A binder for this site has to cover exposed hydrophobic side chains while accommodating the charged groups, mostly acidic, that lie among them. Burying a nonpolar surface is favorable, but taking water away from a charge is costly unless a partner replaces it. The target is a carrier domain-containing protein from Gammaproteobacteria, possibly a single domain of it, and the binder is a nanobody. All structures and binding outcomes here are computed predictions, with no experimental measurement behind them.

Target sequence: MTTIADQVREIIASELKIDAAGVTSGSTLEDWGADSLDFLEAIFAIETHFDISFPDDEESRAVSDFDSLVRIVEGEVNAKIAA

Starting nanobody: QVQLVESGGGLVQAGGSLRLSCAVSGRPPKNLVVGWFRQAPGKEREFVAGIEWFFGKPYVADSAKGRFTISRDNAKNSVYLQMDSLKPEDTALYYCAARVGGDSDKVYQVEAYDYWGQGTQVTVSS

A model of the two together, with the target as the first chain:
Amino acid sequence: MTTIADQVREIIASELKIDAAGVTSGSTLEDWGADSLDFLEAIFAIETHFDISFPDDEESRAVSDFDSLVRIVEGEVNAKIAA
Amino acid sequence: QVQLVESGGGLVQAGGSLRLSCAVSGRPPKNLVVGWFRQAPGKEREFVAGIEWFFGKPYVADSAKGRFTISRDNAKNSVYLQMDSLKPEDTALYYCAARVGGDSDKVYQVEAYDYWGQGTQVTVSS
Repeated sequence: MTTIADQVREIIASELKIDAAGVTSGSTLEDWGADSLDFLEAIFAIETHFDISFPDDEESRAVSDFDSLVRIVEGEVNAKIAA
Repeated sequence: QVQLVESGGGLVQAGGSLRLSCAVSGRPPKNLVVGWFRQAPGKEREFVAGIEWFFGKPYVADSAKGRFTISRDNAKNSVYLQMDSLKPEDTALYYCAARVGGDSDKVYQVEAYDYWGQGTQVTVSS
């Protein structure tokens, strides 16, 4: 059983073509060698994987790091389950 | 599918300012990039500035740096081009355009944009 964080890590690594070991707590899209459009493509892959819609609010538009991304994805996955 | 409607063009004296607006309607995807291009008579259409719809990262052509500022207002579904210190050489038909995709190198490329507005004329008198 893998966590949401583990699944997000693997998706980011796959989409950005980098080693998953580099997608750590505290890391940022800059650390991954990615620009904001690269990051957004990874977010689309996450949406597809979890069958969720990534929020379009001020907090979500400011995301640039692994921990914040996971927190938002967890929130959306949990909200989908509760519905 | 997005639709783009430009406004704010006009006649202005050299040294003056104008703000162009691009109203974005339809269902803009998060990876939309909105760009401003311009075309002077007898010249090719050229990139002026662009902005990411979701993250708001700006892109500005060297010729416009320090004079033009691009911004967005997602609440109003609009993108703005603030043009300051205008020169007669800035006279052109200004187009709002949009593309969908993750390749930031394509932000500068007119051929990469799929959606286009009608254009708004900016005329800078000497």

Numbering is sequential along each chain and follows no antibody scheme. Each trial mutates the reference, meaning the best design so far, and mutations carry forward only when the variant becomes the new reference.

## Trial 1: K30->F and E52->Y

In the starting binder, K30 of CDR1 lies against target L40, F44 and F54, forms a salt bridge with E47 and hydrogen bonds to the target F54 backbone. E52 of CDR2 hydrogen bonds to target S36 and touches L37. With both made aromatic, predicted affinity is far lower. No reliable pose emerges. Lost polar pairings may be responsible, but the two mutations cannot be separated.

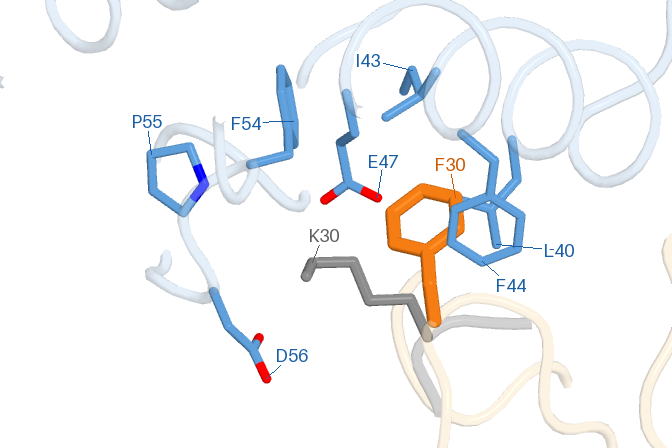
K30->F on the earlier design's pose near target L40, F44, E47 and F54, with the old side chain gray, the new one orange and target residues blue. Dashes in these pictures mark polar contacts in a single prediction; the discussion ignores those that don't recur across predictions.

## Trial 2: K30->Q and F54->L

Glutamine removes the charge facing target E47, while leucine replaces the binder's own F54, a CDR2 ring resting on target L40, F54, D56, S60 and R61. The variant ranks far worse. Its placement is uncertain, plausibly because it gives up a salt bridge and a broad aromatic surface together.

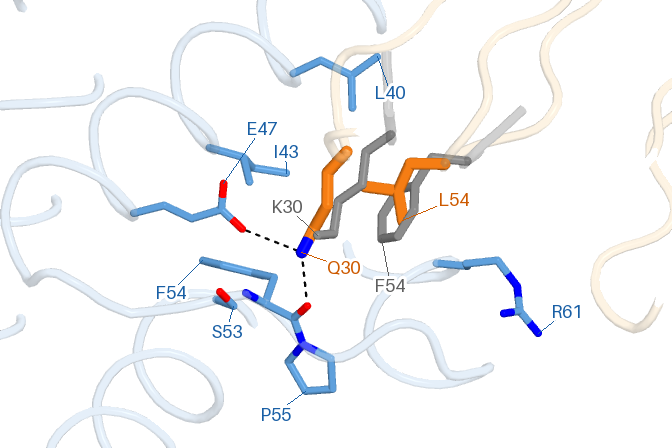
K30->Q and F54->L with target L40, E47, F54 and R61.

## Trial 3: F54->Y and G102->F

One mutation adds a hydroxyl to the binder ring lying between target L40 and R61. The other replaces G102 of CDR3, which only grazes target L37, D38 and E41. Predicted affinity increases, and this variant becomes the reference.

F102 covers target L40, E41 and F44. Y54 keeps target L40, S60 and R61, and exchanges contact with F54 and D56 for a hydrogen bond to the P55 backbone. Binder F55 and N74 gain contact with target V63 and R61 respectively, while binder N31 loses its hydrogen bond to E41. Added nonpolar burial may explain the gain, though this trial alone cannot credit either mutation.

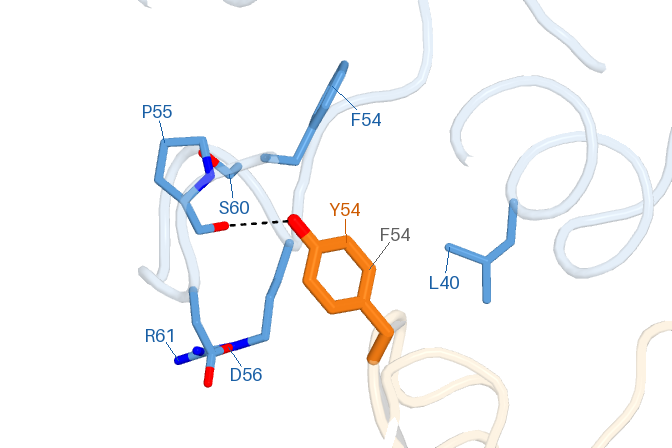
F54->Y with target L40, P55, S60 and R61.

## Trial 4: K30->R

Binder K30 still engages target E47, the F54 backbone and the nearby hydrophobic side chains, and arginine preserves its positive charge. The modelled interaction gets much weaker. R30 finds no stable contact, and binder Y54, F55 and N74 lose target S60, V63 and R61 respectively. Charge alone seems insufficient: the broad guanidinium group may not fit where lysine's compact amine does.

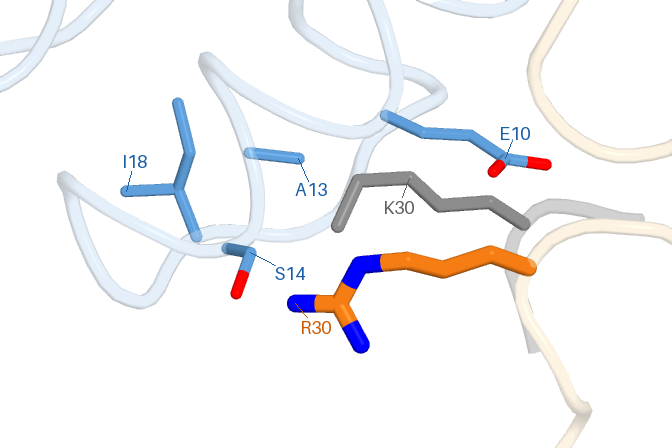
K30->R, with the old binder laid onto the new pose, and target E10, A13, S14 and I18.

## Trial 5: Y54->F

This mutation removes the hydroxyl from binder Y54, which hydrogen bonds to the target P55 backbone and touches L40, S60 and R61. The design ranks better and becomes the reference.

The restored phenylalanine regains target F54 and D56, although binder F55 loses V63. Close packing here appears to be worth more than a hydrogen bond whose hydroxyl must first shed water. The reference now differs from the start only by G102->F, which isolates that mutation as beneficial.

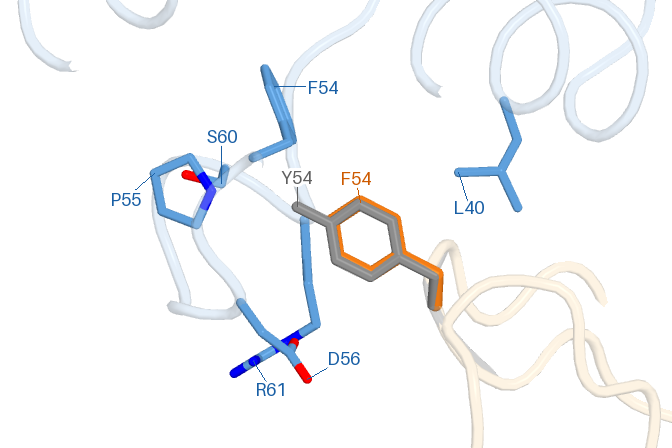
Y54->F with target L40, F54, P55 and D56.

## Trial 6: F54->L and F55->N

Two adjacent CDR2 rings change together. Binder F54 spans target L40, F54, D56, S60 and R61, while F55 sits against S36, F39, L40, I43 and R61. Predicted affinity decreases sharply, and the complex has no dependable pose. A smaller aliphatic group and a polar amide probably cannot cover the surface that two rings do.

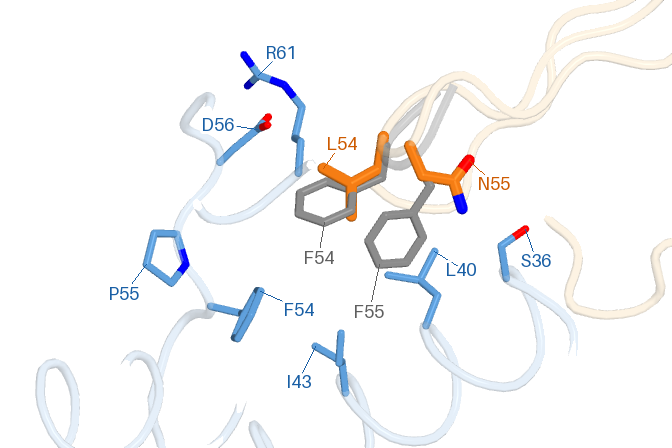
F54->L and F55->N on the earlier design's pose, with target S36, L40, I43 and R61.

## Trial 7: F102->L

Binder F102 covers target L40, E41 and F44, and leucine keeps the position hydrophobic. The modelled interaction becomes far weaker. L102 reaches the same target residues, but binder F54 loses L40. These contacts explain little of so large a drop; a flat ring may simply fill the space better than a branched chain.

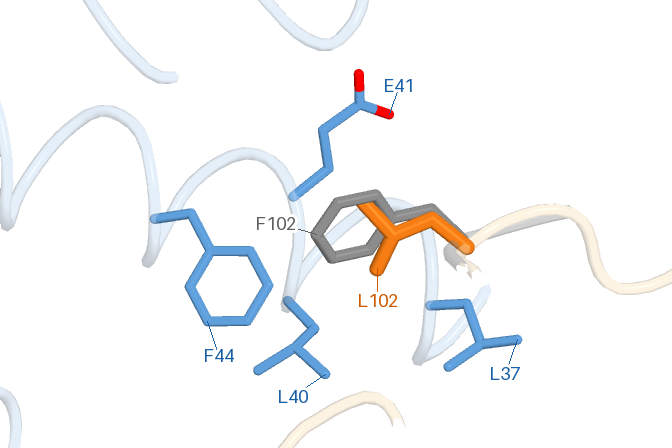
F102->L with target L37, L40, E41 and F44.

## Trial 8: F102->A

Alanine cuts the same ring, which lies over target L40, E41 and F44, back to a methyl group. Predicted affinity is much lower. A102 touches only E41, and a new contact between binder V33 and target L37 does not compensate. The likely cost is reduced cover over L40 and F44.

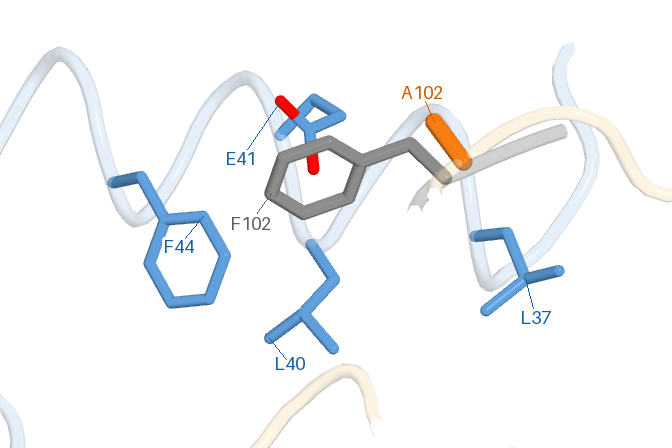
F102->A with target L37, L40, E41 and F44.

## Trial 9: F54->L and Y59->L

Leucine replaces both binder F54, in its seat between target L40 and R61, and Y59, a CDR2 residue that only brushes target L37. This design ranks far worse and cannot be placed with confidence. It is tempting to blame the position with more contacts, but a paired change does not justify that conclusion.

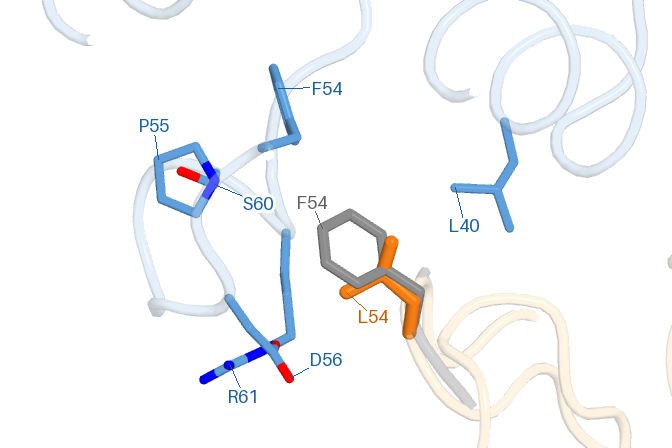
F54->L on the earlier design's pose, with target L40, F54, S60 and R61.

## Trial 10: V33->I

Binder V33 in CDR1 scarcely reaches target L37, and isoleucine extends it by one carbon. Predicted affinity is essentially unchanged, so the reference keeps valine. I33 does settle against L37, which suggests that a little extra packing at this spot adds little.

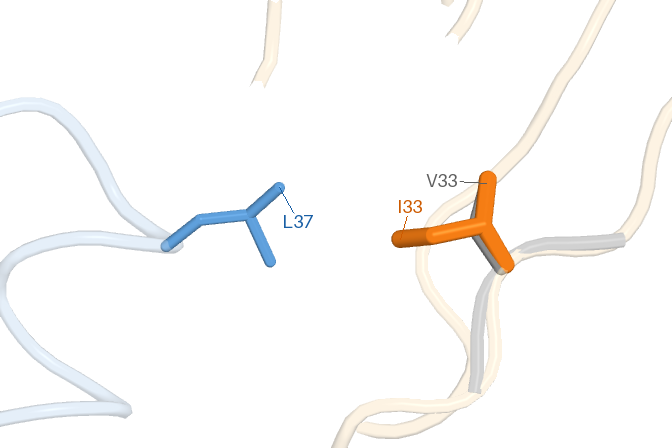
V33->I beside target L37.

## Trial 11: F102->W

Tryptophan enlarges the binder ring that meets target L40, E41 and F44. Predicted affinity decreases steeply. There is no trustworthy pose to inspect, but the indole may be too bulky for a space that accommodates a phenyl ring.

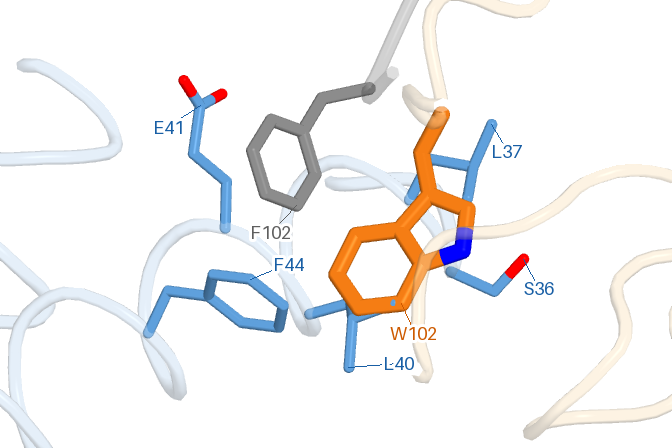
F102->W on the earlier design's pose, with target L37, L40, E41 and F44.

## Trial 12: F54->Y and F55->V

Tyrosine returns at binder position 54, beside target F54 and D56, while valine replaces the ring touching target S36, F39, L40, I43 and R61. The modelled interaction is far weaker, with no settled pose. Trial 5 shows that tyrosine alone carries a cost yet allows a defined complex, so the short valine probably adds to the damage.

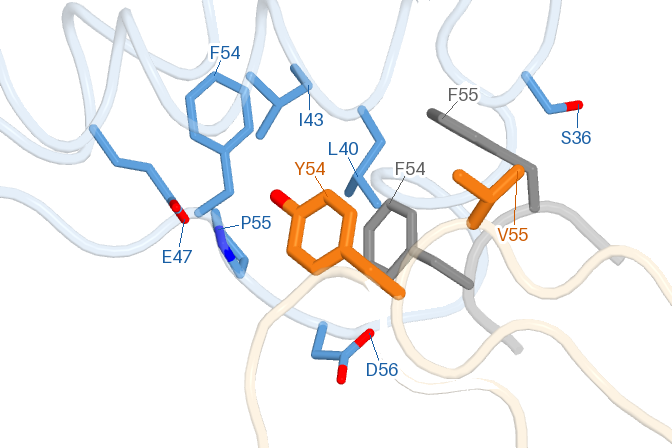
F54->Y and F55->V with target S36, L40, I43 and F54.

## Trial 13: F55->I and F102->Y

Isoleucine replaces binder F55 in its site around target F39 and I43, and F102 gains a hydroxyl near L40, E41 and F44. The pair ranks far worse and leaves the binding geometry unresolved. Either the loss of a flat ring or the burial of a hydroxyl could account for this.

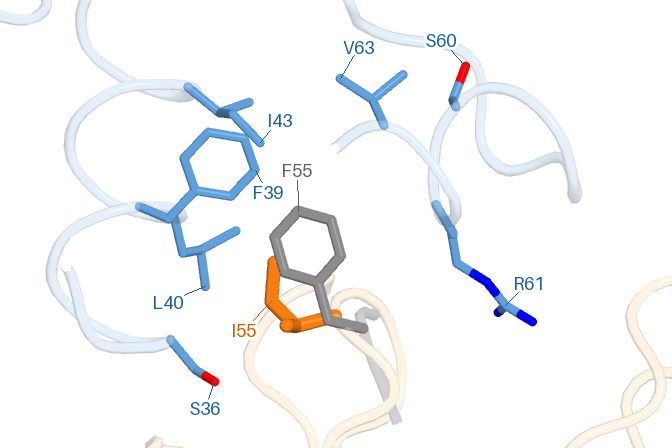
F55->I with target S36, F39, L40, I43 and R61.

## Trial 14: S104->D

Binder S104 in CDR3 hydrogen bonds to target D35. With aspartate in its place, predicted affinity is far lower. No clear pose results, but the chemistry suggests a reason: a hydroxyl that can donate a hydrogen bond gives way to a carboxylate that would repel D35.

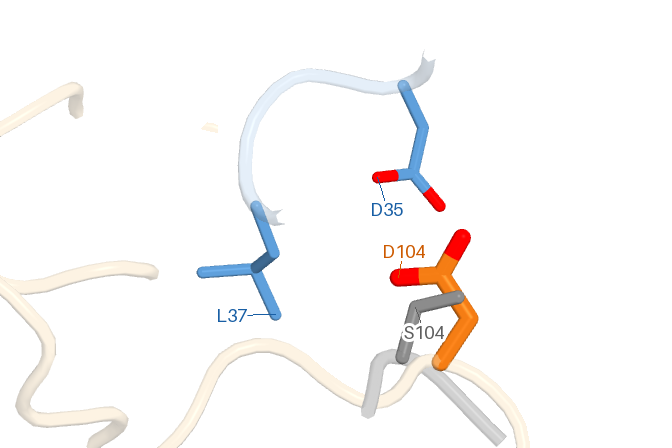
S104->D on the earlier design's pose, with target D35 and L37.

## Trial 15: Y59->K and S104->Y

Lysine replaces binder Y59 at the fringe of target L37, and tyrosine replaces the serine bonded to target D35. The modelled interaction weakens greatly. K59 makes no lasting contact, and Y104 leans on L37 with no bond to D35. Losing that bond may matter, although the change at position 59 could also contribute.

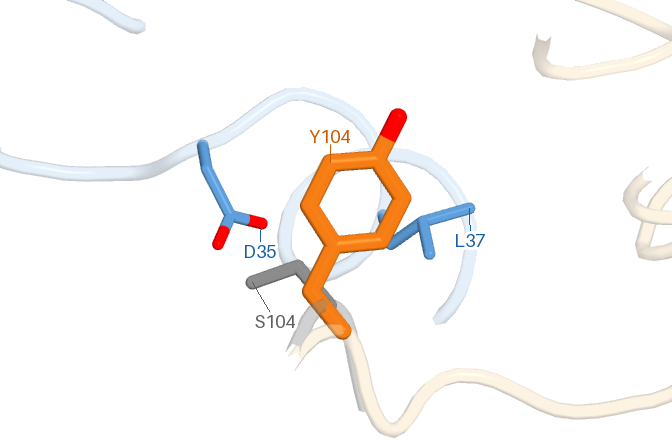
S104->Y with target D35 and L37.

## Trial 16: Y59->Q

Here binder Y59, with its marginal contact to target L37, changes alone. The variant ranks far worse and has no convincing pose. Direct contacts do not explain this. The tyrosine may support the shape of the binder's loops, in which case its loss could also matter in trials 9 and 15.

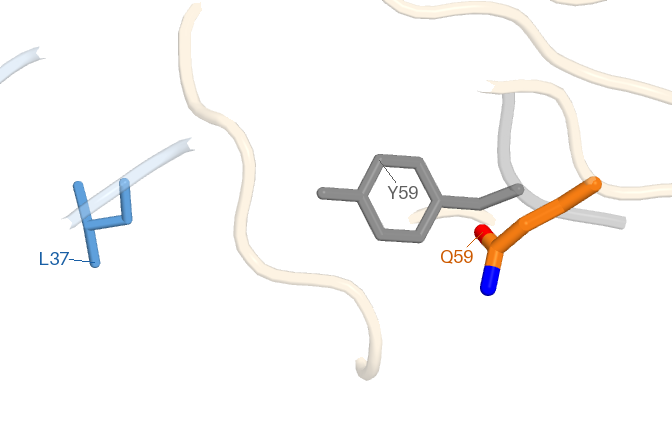
Y59->Q with target L37.

## Trial 17: F102->R

Arginine brings a positive charge to the binder position that covers target L40, F44 and the acidic E41. Predicted affinity decreases by a large margin.

R102 forms a salt bridge with target D38 and touches E41, but leaves L40 and F44. Binder N31 regains its hydrogen bond to E41, V33 meets L37, and F55 trades target I43 for V63. The new polar pairings, which compete with water, apparently cannot repay the lost hydrophobic packing.

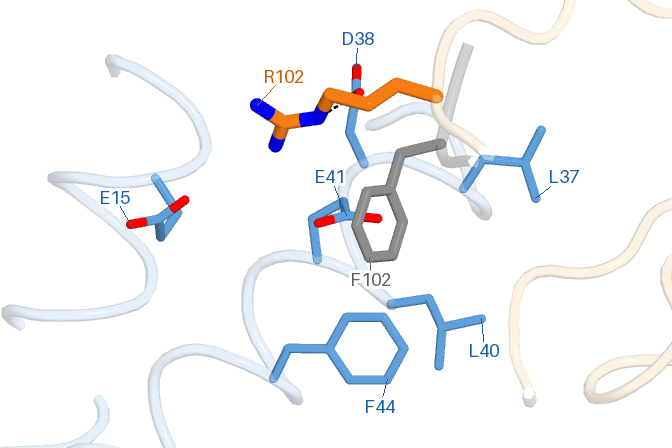
F102->R with target D38, L40, E41 and F44.

## Trial 18: K30->R and F102->R

Arginine replaces both binder K30, the partner of target E47, and F102, which shares target L40 and F44 with it. The modelled interaction is much weaker.

R30 keeps the E47 salt bridge and F44 contact but loses target L40 and F54, including the backbone bond. R102 touches D38 and E41. Binder N31 and the S104 backbone gain hydrogen bonds to target E41 and D35, and V33 meets L37, while binder F54, F55 and N74 lose D56, I43 and R61 respectively. Again, added polar contacts seem a poor substitute for a close fit.

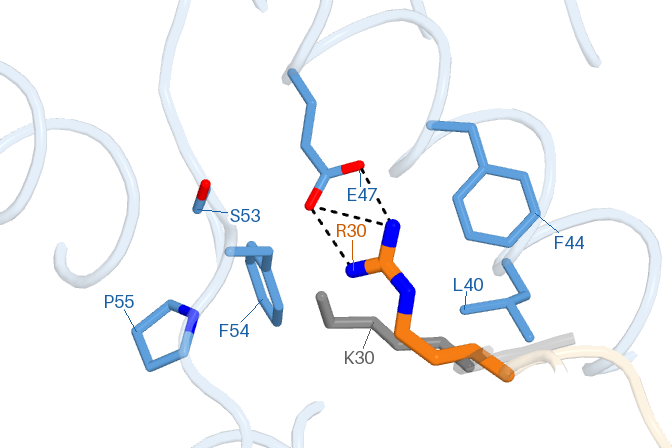
K30->R with target L40, F44, E47 and F54.

## What the predictions favor

The best design is the reference from trial 5, which carries only G102->F and ranks far better than the start, with a confidently predicted interface.

Final nanobody: QVQLVESGGGLVQAGGSLRLSCAVSGRPPKNLVVGWFRQAPGKEREFVAGIEWFFGKPYVADSAKGRFTISRDNAKNSVYLQMDSLKPEDTALYYCAARVGFDSDKVYQVEAYDYWGQGTQVTVSS

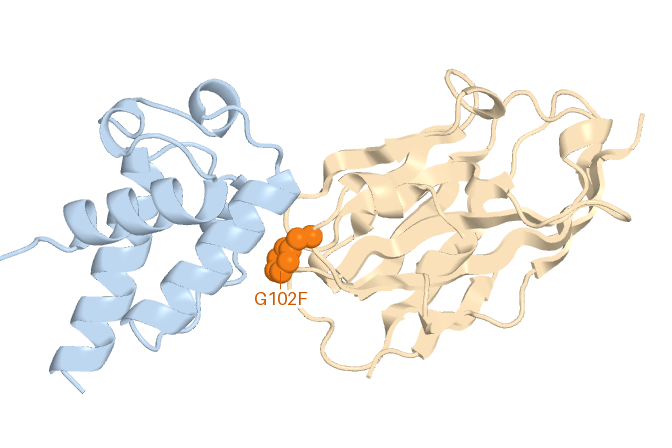
The whole final complex, with the target pale blue, the binder pale orange and the side chain from G102->F as orange spheres.

The predictions favor a binder that surrounds target L40 and its hydrophobic neighbors with phenylalanines at positions 54, 55 and 102. The evidence is clearest at 102, where phenylalanine outranks glycine, alanine, leucine, tryptophan and arginine. At 54 it outranks tyrosine, while support for F55 comes only from its contacts and from paired mutations.

Around these rings, the favored polar residues are lysine at 30, which reaches both target E47 and the target F54 backbone, and serine at 104, which bonds to target D35. Binder E52 hydrogen bonds to target S36 but is never tested alone. Binder Y59 is worth keeping despite its slight contact, and position 33 accepts valine or isoleucine.

The changes to avoid, by these predictions, are resizing the central rings, placing a negative charge beside target D35, treating arginine as equivalent to lysine at binder position 30, and giving up hydrophobic cover for a salt bridge just because the site is acidic.